Engineer: The target is the biofilm formation regulatory protein BssR from Enterobacteriaceae.

Target sequence: MTVDELTHCLLDKLVDARADLAIYIQMRKAKGYMSVSENDQLREHFFDLAREIRDNGVQLNTLQDADTRGALYRAEEAISSVAVCLLSGRQDCPTYIAVNVEKLERAFNVLNFSIKYLCEHVPLAEI

Starting minibinder sequence: SRPRSGRKYTPAEMRAVRARAKLQVDWFKESRADSIKERNRIRADPAAAGSEEGKEEIAYLTEWIEDLAEAIEELRIMAKEELEAGSQ

Predicted complex (target, then binder):
């Protein structure tokens, strides 16, 4: 897989992750309840994505544009901070009272900004 | 990923719980160590440490370093509880 193909693959996953996070935040604000399974699934997904970005760091460092590399690493940081926020004591409680929604919203904003940059500066993987 | 109640885990399932927890703990430990190192780098440069951008980054890193320490502890607690539930 070329670095350009890898970058497009990661961007697609980041877009999907942003959508999942937006839904999670909306549901937390609206009804206050998520199943333990749904929460753990999201947390594991975000952790795995953050790890995938960092594990590909050597290849991603071959990208010529430093700002594109920076956007990917800021996206990884945002994804990691979501995984951290989802580790609160809420597994013992079905509400998100222990989950810091403000930190989730900050991570969402960083992720969203990074995706916007990537979409503007990385050609879409159109066939 | 697949918490189950009411039944005993196999030895393989117990190993998987431990391995998953170790993977995440080690990841967050590395992230925390890197963040401490970056904060130290900024603090060691008077021009960066005194700038508005540097002060904001130090504050951000400080909060993040603390959040990672809490996450590491939560991961250990969660793994212990899952292993206890699976061991009966």
């Amino acid at each position: 897989m070329t670095v350009d193909e890898l970058t497009h693959c990661l961007l697609d996953k980041l877009v999907d992750a942003r959508a999942d996070l937006a839904i999670y935040i909306q549901m937390r604000k609206a009804k206050g309840y998520m199943s333990v399974s749904e929460n753990d699934q999201l947390r594991e997904h975000f952790f795995d994505l953050a790890r995938e970005i960092r594990d590909n760091g050597v290849q991603l460092n071959t990208l010529q544009d430093a700002d594109t590399r920076g956007a990917l690493y800021r996206a990884e940081e945002a994804i990691s901070s979501v995984a951290v926020c989802l580790l609160s004591g809420r597994q013992d409680c079905p509400t998100y009272i222990a989950v810091n929604v403000e930190k989730l919203e900050r991570a969402f904003n960083v992720l969203n900004f990074s995706i916007k940059y990537l979409c503007e500066h990385v050609p879409l993987a159109e066939i | 990923s697949r918490p189950r109640s009411g039944r005993k885990y196999t030895p393989a399932e117990m190993r998987a719980v431990r391995a998953r927890a170790k993977l995440q703990v080690d990841w967050f430990k590395e992230s925390r160590a890197d963040s401490i190192k970056e904060r130290n780098r900024i603090r060691a440069d008077p021009a960066a440490a005194g700038s508005e951008e540097g002060k904001e980054e130090i504050a951000y890193l400080t909060e993040w370093i603390e959040d990672l320490a809490e996450a590491i502890e939560e991961l250990r607690i969660m793994a212990k509880e899952e292993l206890e539930a699976g061991s009966q």

Analyst: All structures and binding effects discussed here are computed, not measured.

Engineer: What does A71L do in the binder's third helix?

Analyst: It is predicted to be severely damaging. Ala71 rests against the target's Val84, and with leucine there the binder cannot be placed reliably. The likely reason is that the helices approach closely enough to admit a methyl group but little more.

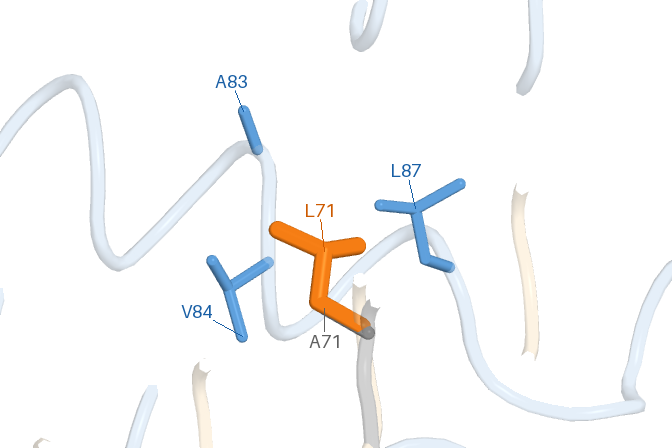
A71L laid onto the earlier design's pose, with the old side chain gray, the new one orange, and target residues Ala83, Val84 and Leu87 blue. The close-ups each come from a single predicted structure, whose polar contacts are dashed; the description keeps to bonds found in a majority of the models.

Engineer: And a polar side chain there, A71Q?

Analyst: The calculation strongly disfavors it too, and again no dependable binding arrangement emerges. Glutamine and leucine differ in polarity but both outsize alanine, which points to a lack of room beside the target's Val84. The starting sequence remains the working design.

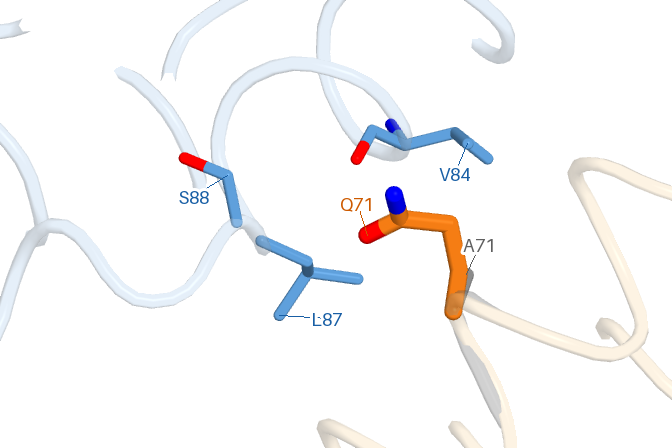
A71Q laid onto the earlier design's pose, beside target residues Val84, Leu87 and Ser88.

Engineer: How does L23E fare, in the first helix?

Analyst: It is predicted to be tolerated, with no real change. Like leucine, glutamate lies against the target's Phe47 and Arg51, and it adds a salt bridge to that arginine. Binder Ala71 also reaches target Leu87. The new charge pair may only repay the cost of taking a carboxylate partly out of water. Leu23 stays.

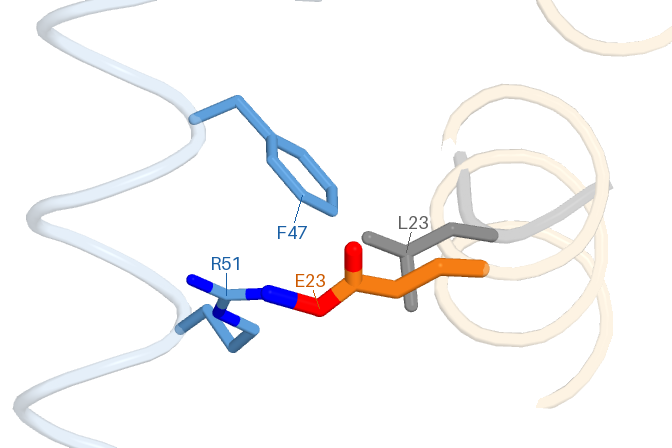
L23E with the target's Phe47 and Arg51.

Engineer: What about L75V in the third helix?

Analyst: This variant outperforms the working design in silico. Valine touches the target's Leu87 just as leucine does, while binder Glu74 loses its contact with that residue. Those contacts do not explain the gain. L75V is carried forward.

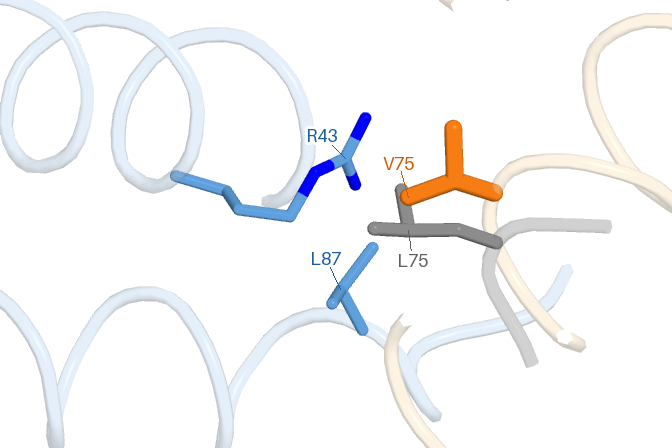
L75V with the target's Arg43 and Leu87.

Engineer: Suppose that valine becomes aromatic, V75Y?

Analyst: Computed binding holds level. Tyrosine keeps the contact with target Leu87 and extends to Phe47 and Glu44, hydrogen bonding to the latter. Meanwhile, binder Arg20 and Leu23 lose touch with Phe47, and binder Gln24 switches its hydrogen bond from Glu44 to target Arg51. Gains and losses plausibly cancel, so the position has room for a ring, but Val75 stays.

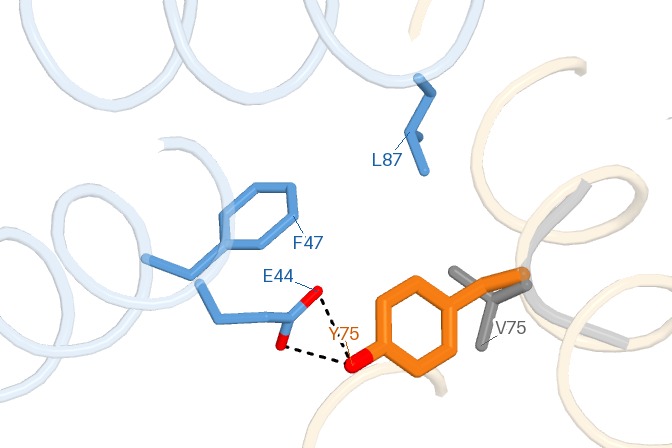
V75Y with the target's Glu44, Phe47 and Leu87.

Engineer: Back in the first helix, what comes of L23H?

Analyst: Computed binding goes down sharply. Histidine retains leucine's contacts with the target's Phe47 and Arg51 and adds a hydrogen bond to Arg51, while binder Arg20 leaves Phe47. That hardly accounts for so large a drop. Since glutamate is tolerated here, polarity alone is an unlikely cause.

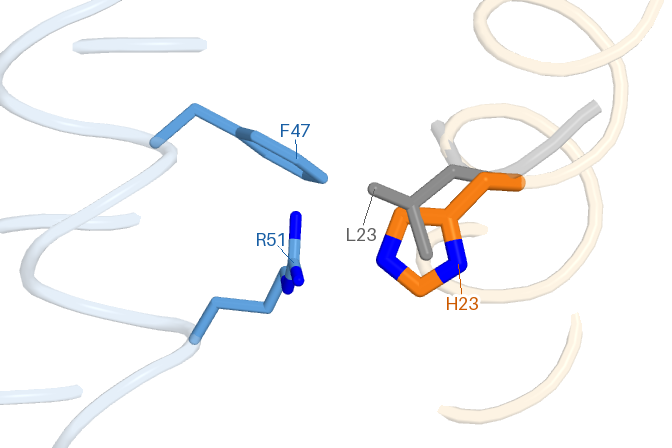
L23H with the target's Phe47 and Arg51.

Engineer: Further along that helix, how does F28I compare?

Analyst: It underperforms badly in silico. In the working design, Phe28 spans the target's Phe47, Val84 and Leu87, a hydrophobic patch shared between helices. With isoleucine, the model finds no trustworthy complex. A shorter, branched side chain probably cannot cover the patch as the flat ring does, although it is also hydrophobic.

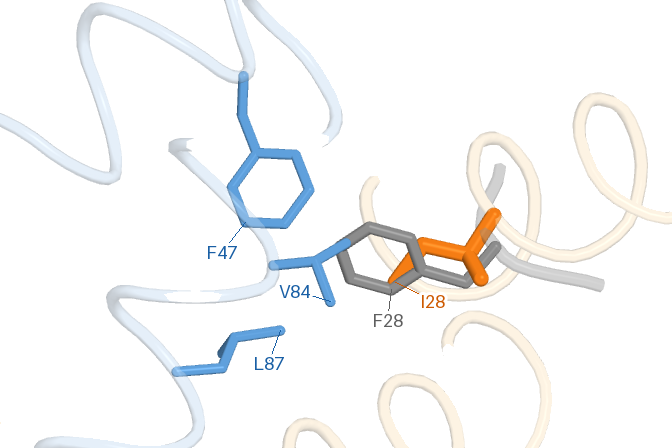
F28I with the target's Phe47, Val84 and Leu87.

Engineer: What does the charge reversal E63K do in the third helix?

Analyst: It is heavily disfavored by the calculation. Glu63 lies along the target's Lys103 and forms a salt bridge with it. Lysine instead puts two positive charges close together, and binder Phe28 also loses contact with target Phe47. Turning attraction into repulsion is the likely cost.

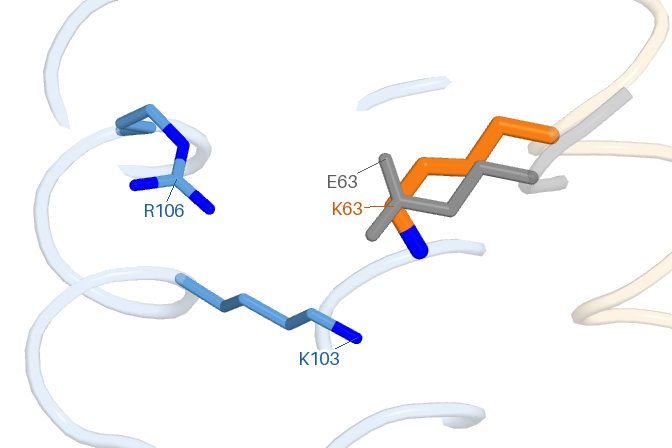
E63K with the target's Lys103 and Arg106.

Engineer: And L68E, in the same helix?

Analyst: That mutation is predicted to be very damaging. Leu68 only grazes the target's Val84, whereas glutamate presses against it, bringing a charge onto a nonpolar surface. Some contacts appear elsewhere, but binder Phe28 loses target Phe47, and binder Ser31 loses its hydrogen bond to target Arg54. I infer that a carboxylate is costly so near the hydrophobic center.

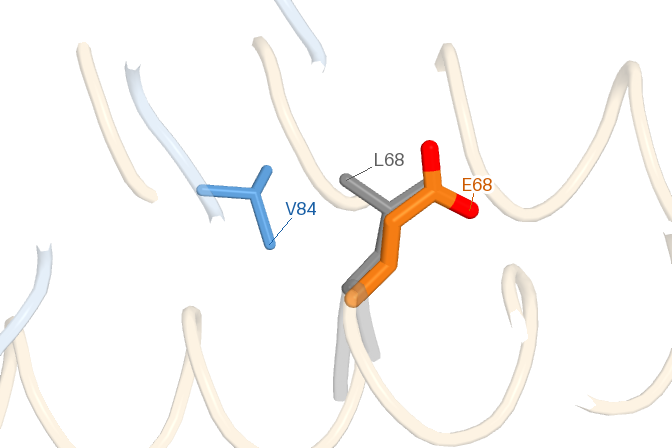
L68E with the target's Val84.

Engineer: How does A71L behave now that the working design has Val75?

Analyst: Once again, computed binding goes down steeply. Alanine's fit against target Val84 gives way to a complex too uncertain to interpret. Shortening the side chain one helical turn away apparently opens no room for leucine.

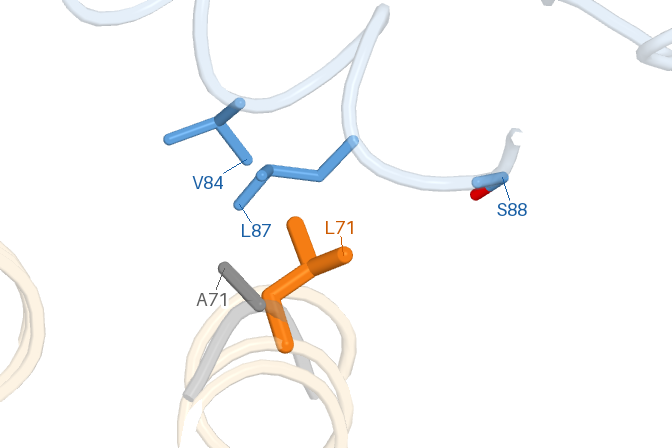
A71L with the target's Val84, Leu87 and Ser88.

Engineer: What happens with D67Y, a turn earlier?

Analyst: It underperforms by a wide margin in silico. Asp67 forms a salt bridge with the target's Lys103, and the tyrosine variant has no reliable placement on the target. The mutation removes a charge and adds a bulky ring at once, so either could be responsible.

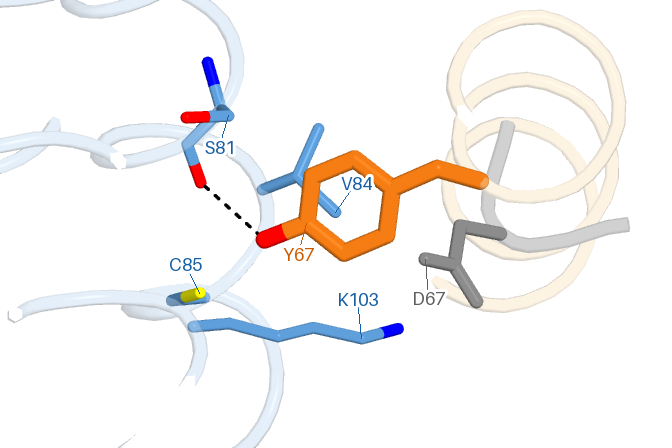
D67Y with the target's Ser81, Val84, Cys85 and Lys103.

Engineer: How about Q24F in the first helix?

Analyst: The calculation strongly disfavors it. Gln24 both touches the target's Phe47 and hydrogen bonds to its Glu44, while phenylalanine keeps only the Phe47 contact. Binder Arg20 and Leu23 also come away from Phe47, and binder Trp27 from target Arg51. The ring seems to unsettle its neighbors, and a new salt bridge from binder Glu81 to target Arg90 does not compensate.

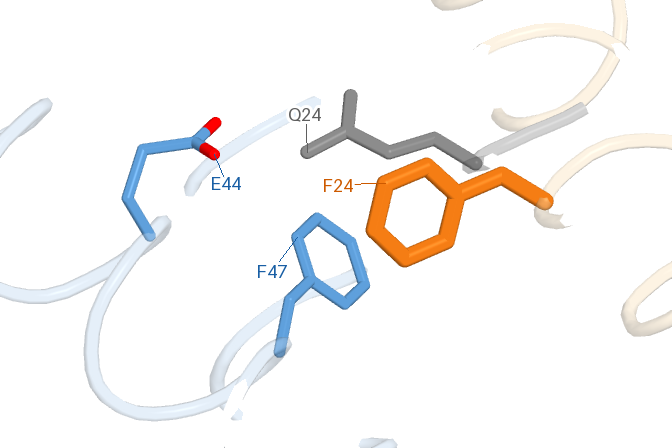
Q24F with the target's Glu44 and Phe47.

Engineer: Toward the end of the third helix, what does M78E give?

Analyst: Computed binding goes down. Met78 only brushes the target's Arg43 and Leu87. Glutamate makes a salt bridge with Arg43 but also sits near the target's negative Asp40. Binder Arg20 changes partners too, losing target Phe47 and its salt bridge to Asp48. On a surface of mixed charge, a new ion pair may cost more than it returns.

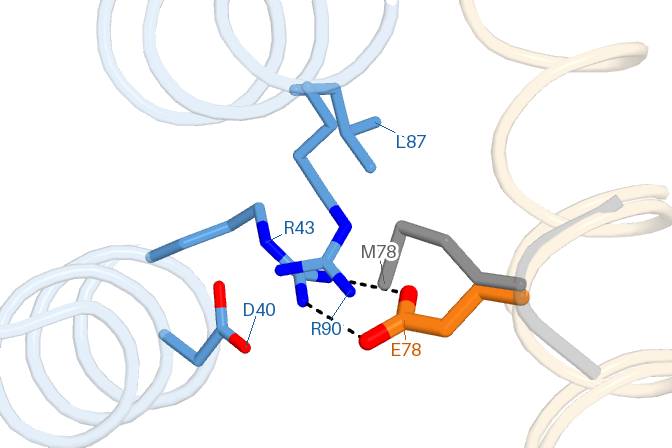
M78E with the target's Asp40, Arg43, Leu87 and Arg90.

Engineer: What about a smaller side chain at position 24, Q24V?

Analyst: It underperforms in silico, though less severely than Q24F. Valine still meets the target's Phe47 but cannot hydrogen bond to Glu44, and binder Leu23 slips off Phe47. Both replacements lose that bond, which suggests that glutamine's polar tip matters alongside its packing.

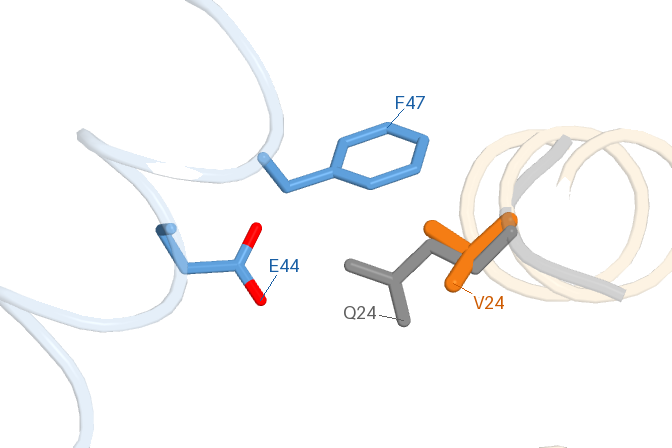
Q24V with the target's Glu44 and Phe47.

Engineer: And a neutral residue at position 63, E63Q?

Analyst: It is predicted to be damaging. Glutamine has nearly the shape of glutamate, yet it loses the target's Lys103 and finds no lasting partner. Removing the charge hurts and reversing it hurts more, so the negative charge itself appears to be what counts.

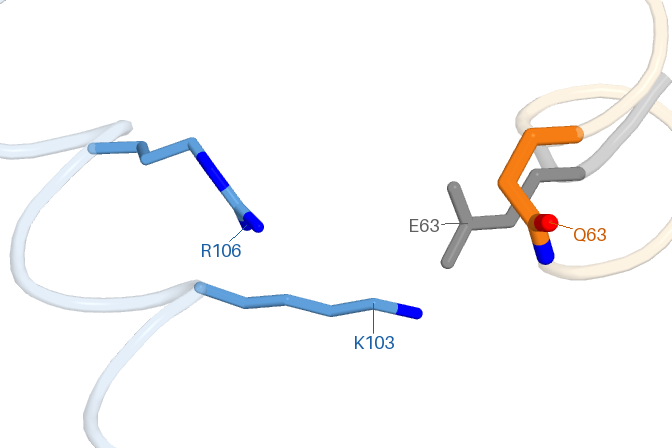
E63Q with the target's Lys103 and Arg106.

Engineer: What does E38R do, late in the first helix?

Analyst: Computed binding goes up. Glu38 has no consistent contact with the target, whereas arginine reaches its Glu77 in a salt bridge. Binder Glu30 also pairs with target Arg54, and binder Glu74 regains target Leu87. A long, positive side chain plausibly extends the interface to an acidic spot. E38R joins L75V in the working design.

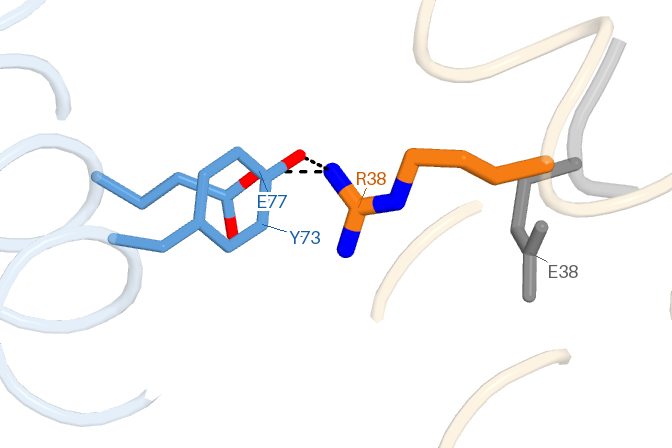
E38R with the target's Tyr73 and Glu77.

Engineer: In the middle of that helix, how does W27R fare?

Analyst: The calculation has no clear preference. Trp27 lies across the target's Phe47, Ala50, Arg51 and Arg54. Arginine keeps Phe47 and Arg54, despite sharing the latter's charge, and forms a salt bridge with target Asp55. Binder Asp34 also pairs with Arg54. The ion pairs may offset the lost packing and the repulsion. The mutation is not kept.

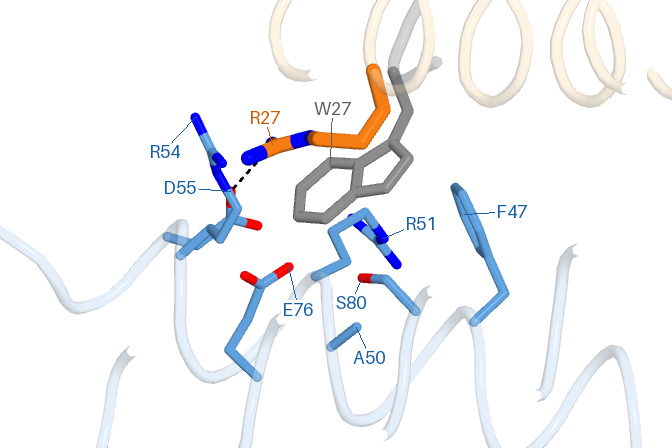
W27R with the target's Phe47, Ala50, Arg51, Arg54 and Asp55.

Engineer: And a different ring there, W27Y?

Analyst: That is predicted to be advantageous. Tyrosine preserves tryptophan's contacts, touches target Ser80, and hydrogen bonds to the target's Arg54 and Glu76, with a backbone hydrogen bond to Arg54 as well. Binder Trp64 gives up Ser80. A ring with a hydroxyl seems well suited to a site where nonpolar surface borders charged residues. W27Y enters the working design.

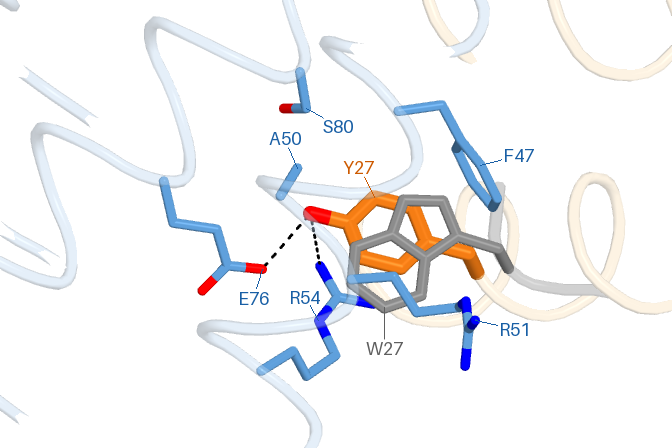
W27Y with the target's Phe47, Ala50, Arg51, Arg54, Glu76 and Ser80.

Engineer: What does E74L do in the third helix?

Analyst: Computed binding is essentially unchanged. Glu74 touches the target's Leu87 and forms a salt bridge with its Arg90, while leucine keeps only Leu87. A better hydrophobic match may balance the lost charge pair, or that pair may contribute little. Glu74 stays.

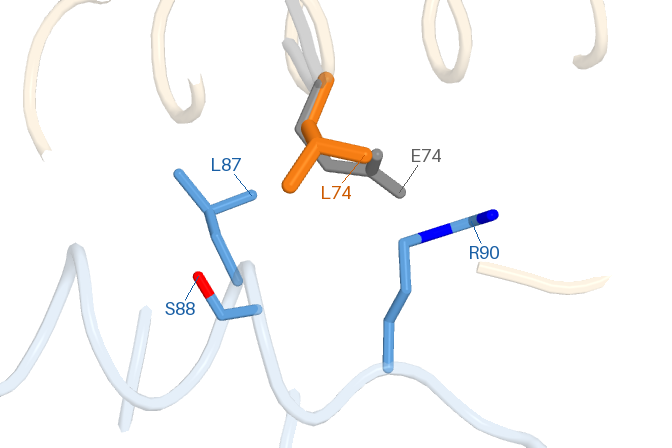
E74L with the target's Leu87, Ser88 and Arg90.

Engineer: Which design ranks highest overall?

Analyst: The one carrying L75V, E38R and W27Y. It far outperforms the starting design in silico, and its interface is predicted with confidence.

Final sequence: SRPRSGRKYTPAEMRAVRARAKLQVDYFKESRADSIKRRNRIRADPAAAGSEEGKEEIAYLTEWIEDLAEAIEEVRIMAKEELEAGSQ

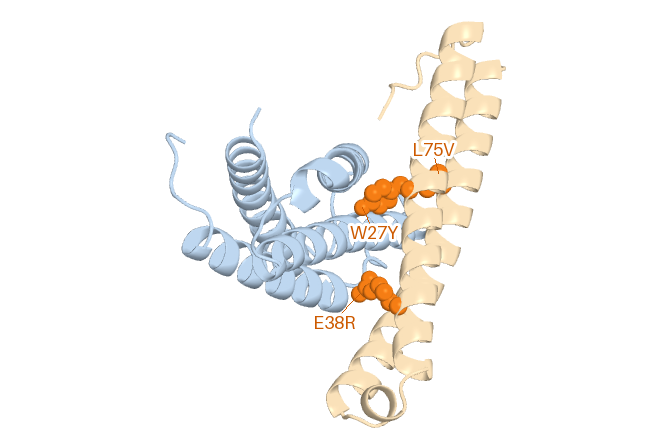
The whole final complex, with the target pale blue, the binder pale orange, and the side chains changed by L75V, E38R and W27Y as orange spheres.

Engineer: So what does this target want from a binder?

Analyst: The predictions favor a closely fitted hydrophobic center over the target's Phe47, Val84 and Leu87. On the binder, that means an aromatic Phe28, a tiny Ala71 and a nonpolar Leu68. Valine is preferred to leucine at position 75, where tyrosine is also tolerated. Beside this center, they favor side chains that both pack and hydrogen bond: Gln24 toward target Glu44, and Tyr27 toward target Arg54 and Glu76. Further out, they favor complementary charges, with Glu63 and Asp67 facing target Lys103 and Arg38 facing target Glu77.

The binder changes they disfavor are larger residues at 71, isoleucine at 28, nonpolar replacements at 24, histidine at 23, glutamate at 68 or 78, tyrosine at 67 and loss of the acid at 63. An added salt bridge is no guarantee of better computed binding: it accompanies a gain at 38, where there is no existing contact to sacrifice, but not at 23, 27 or 78.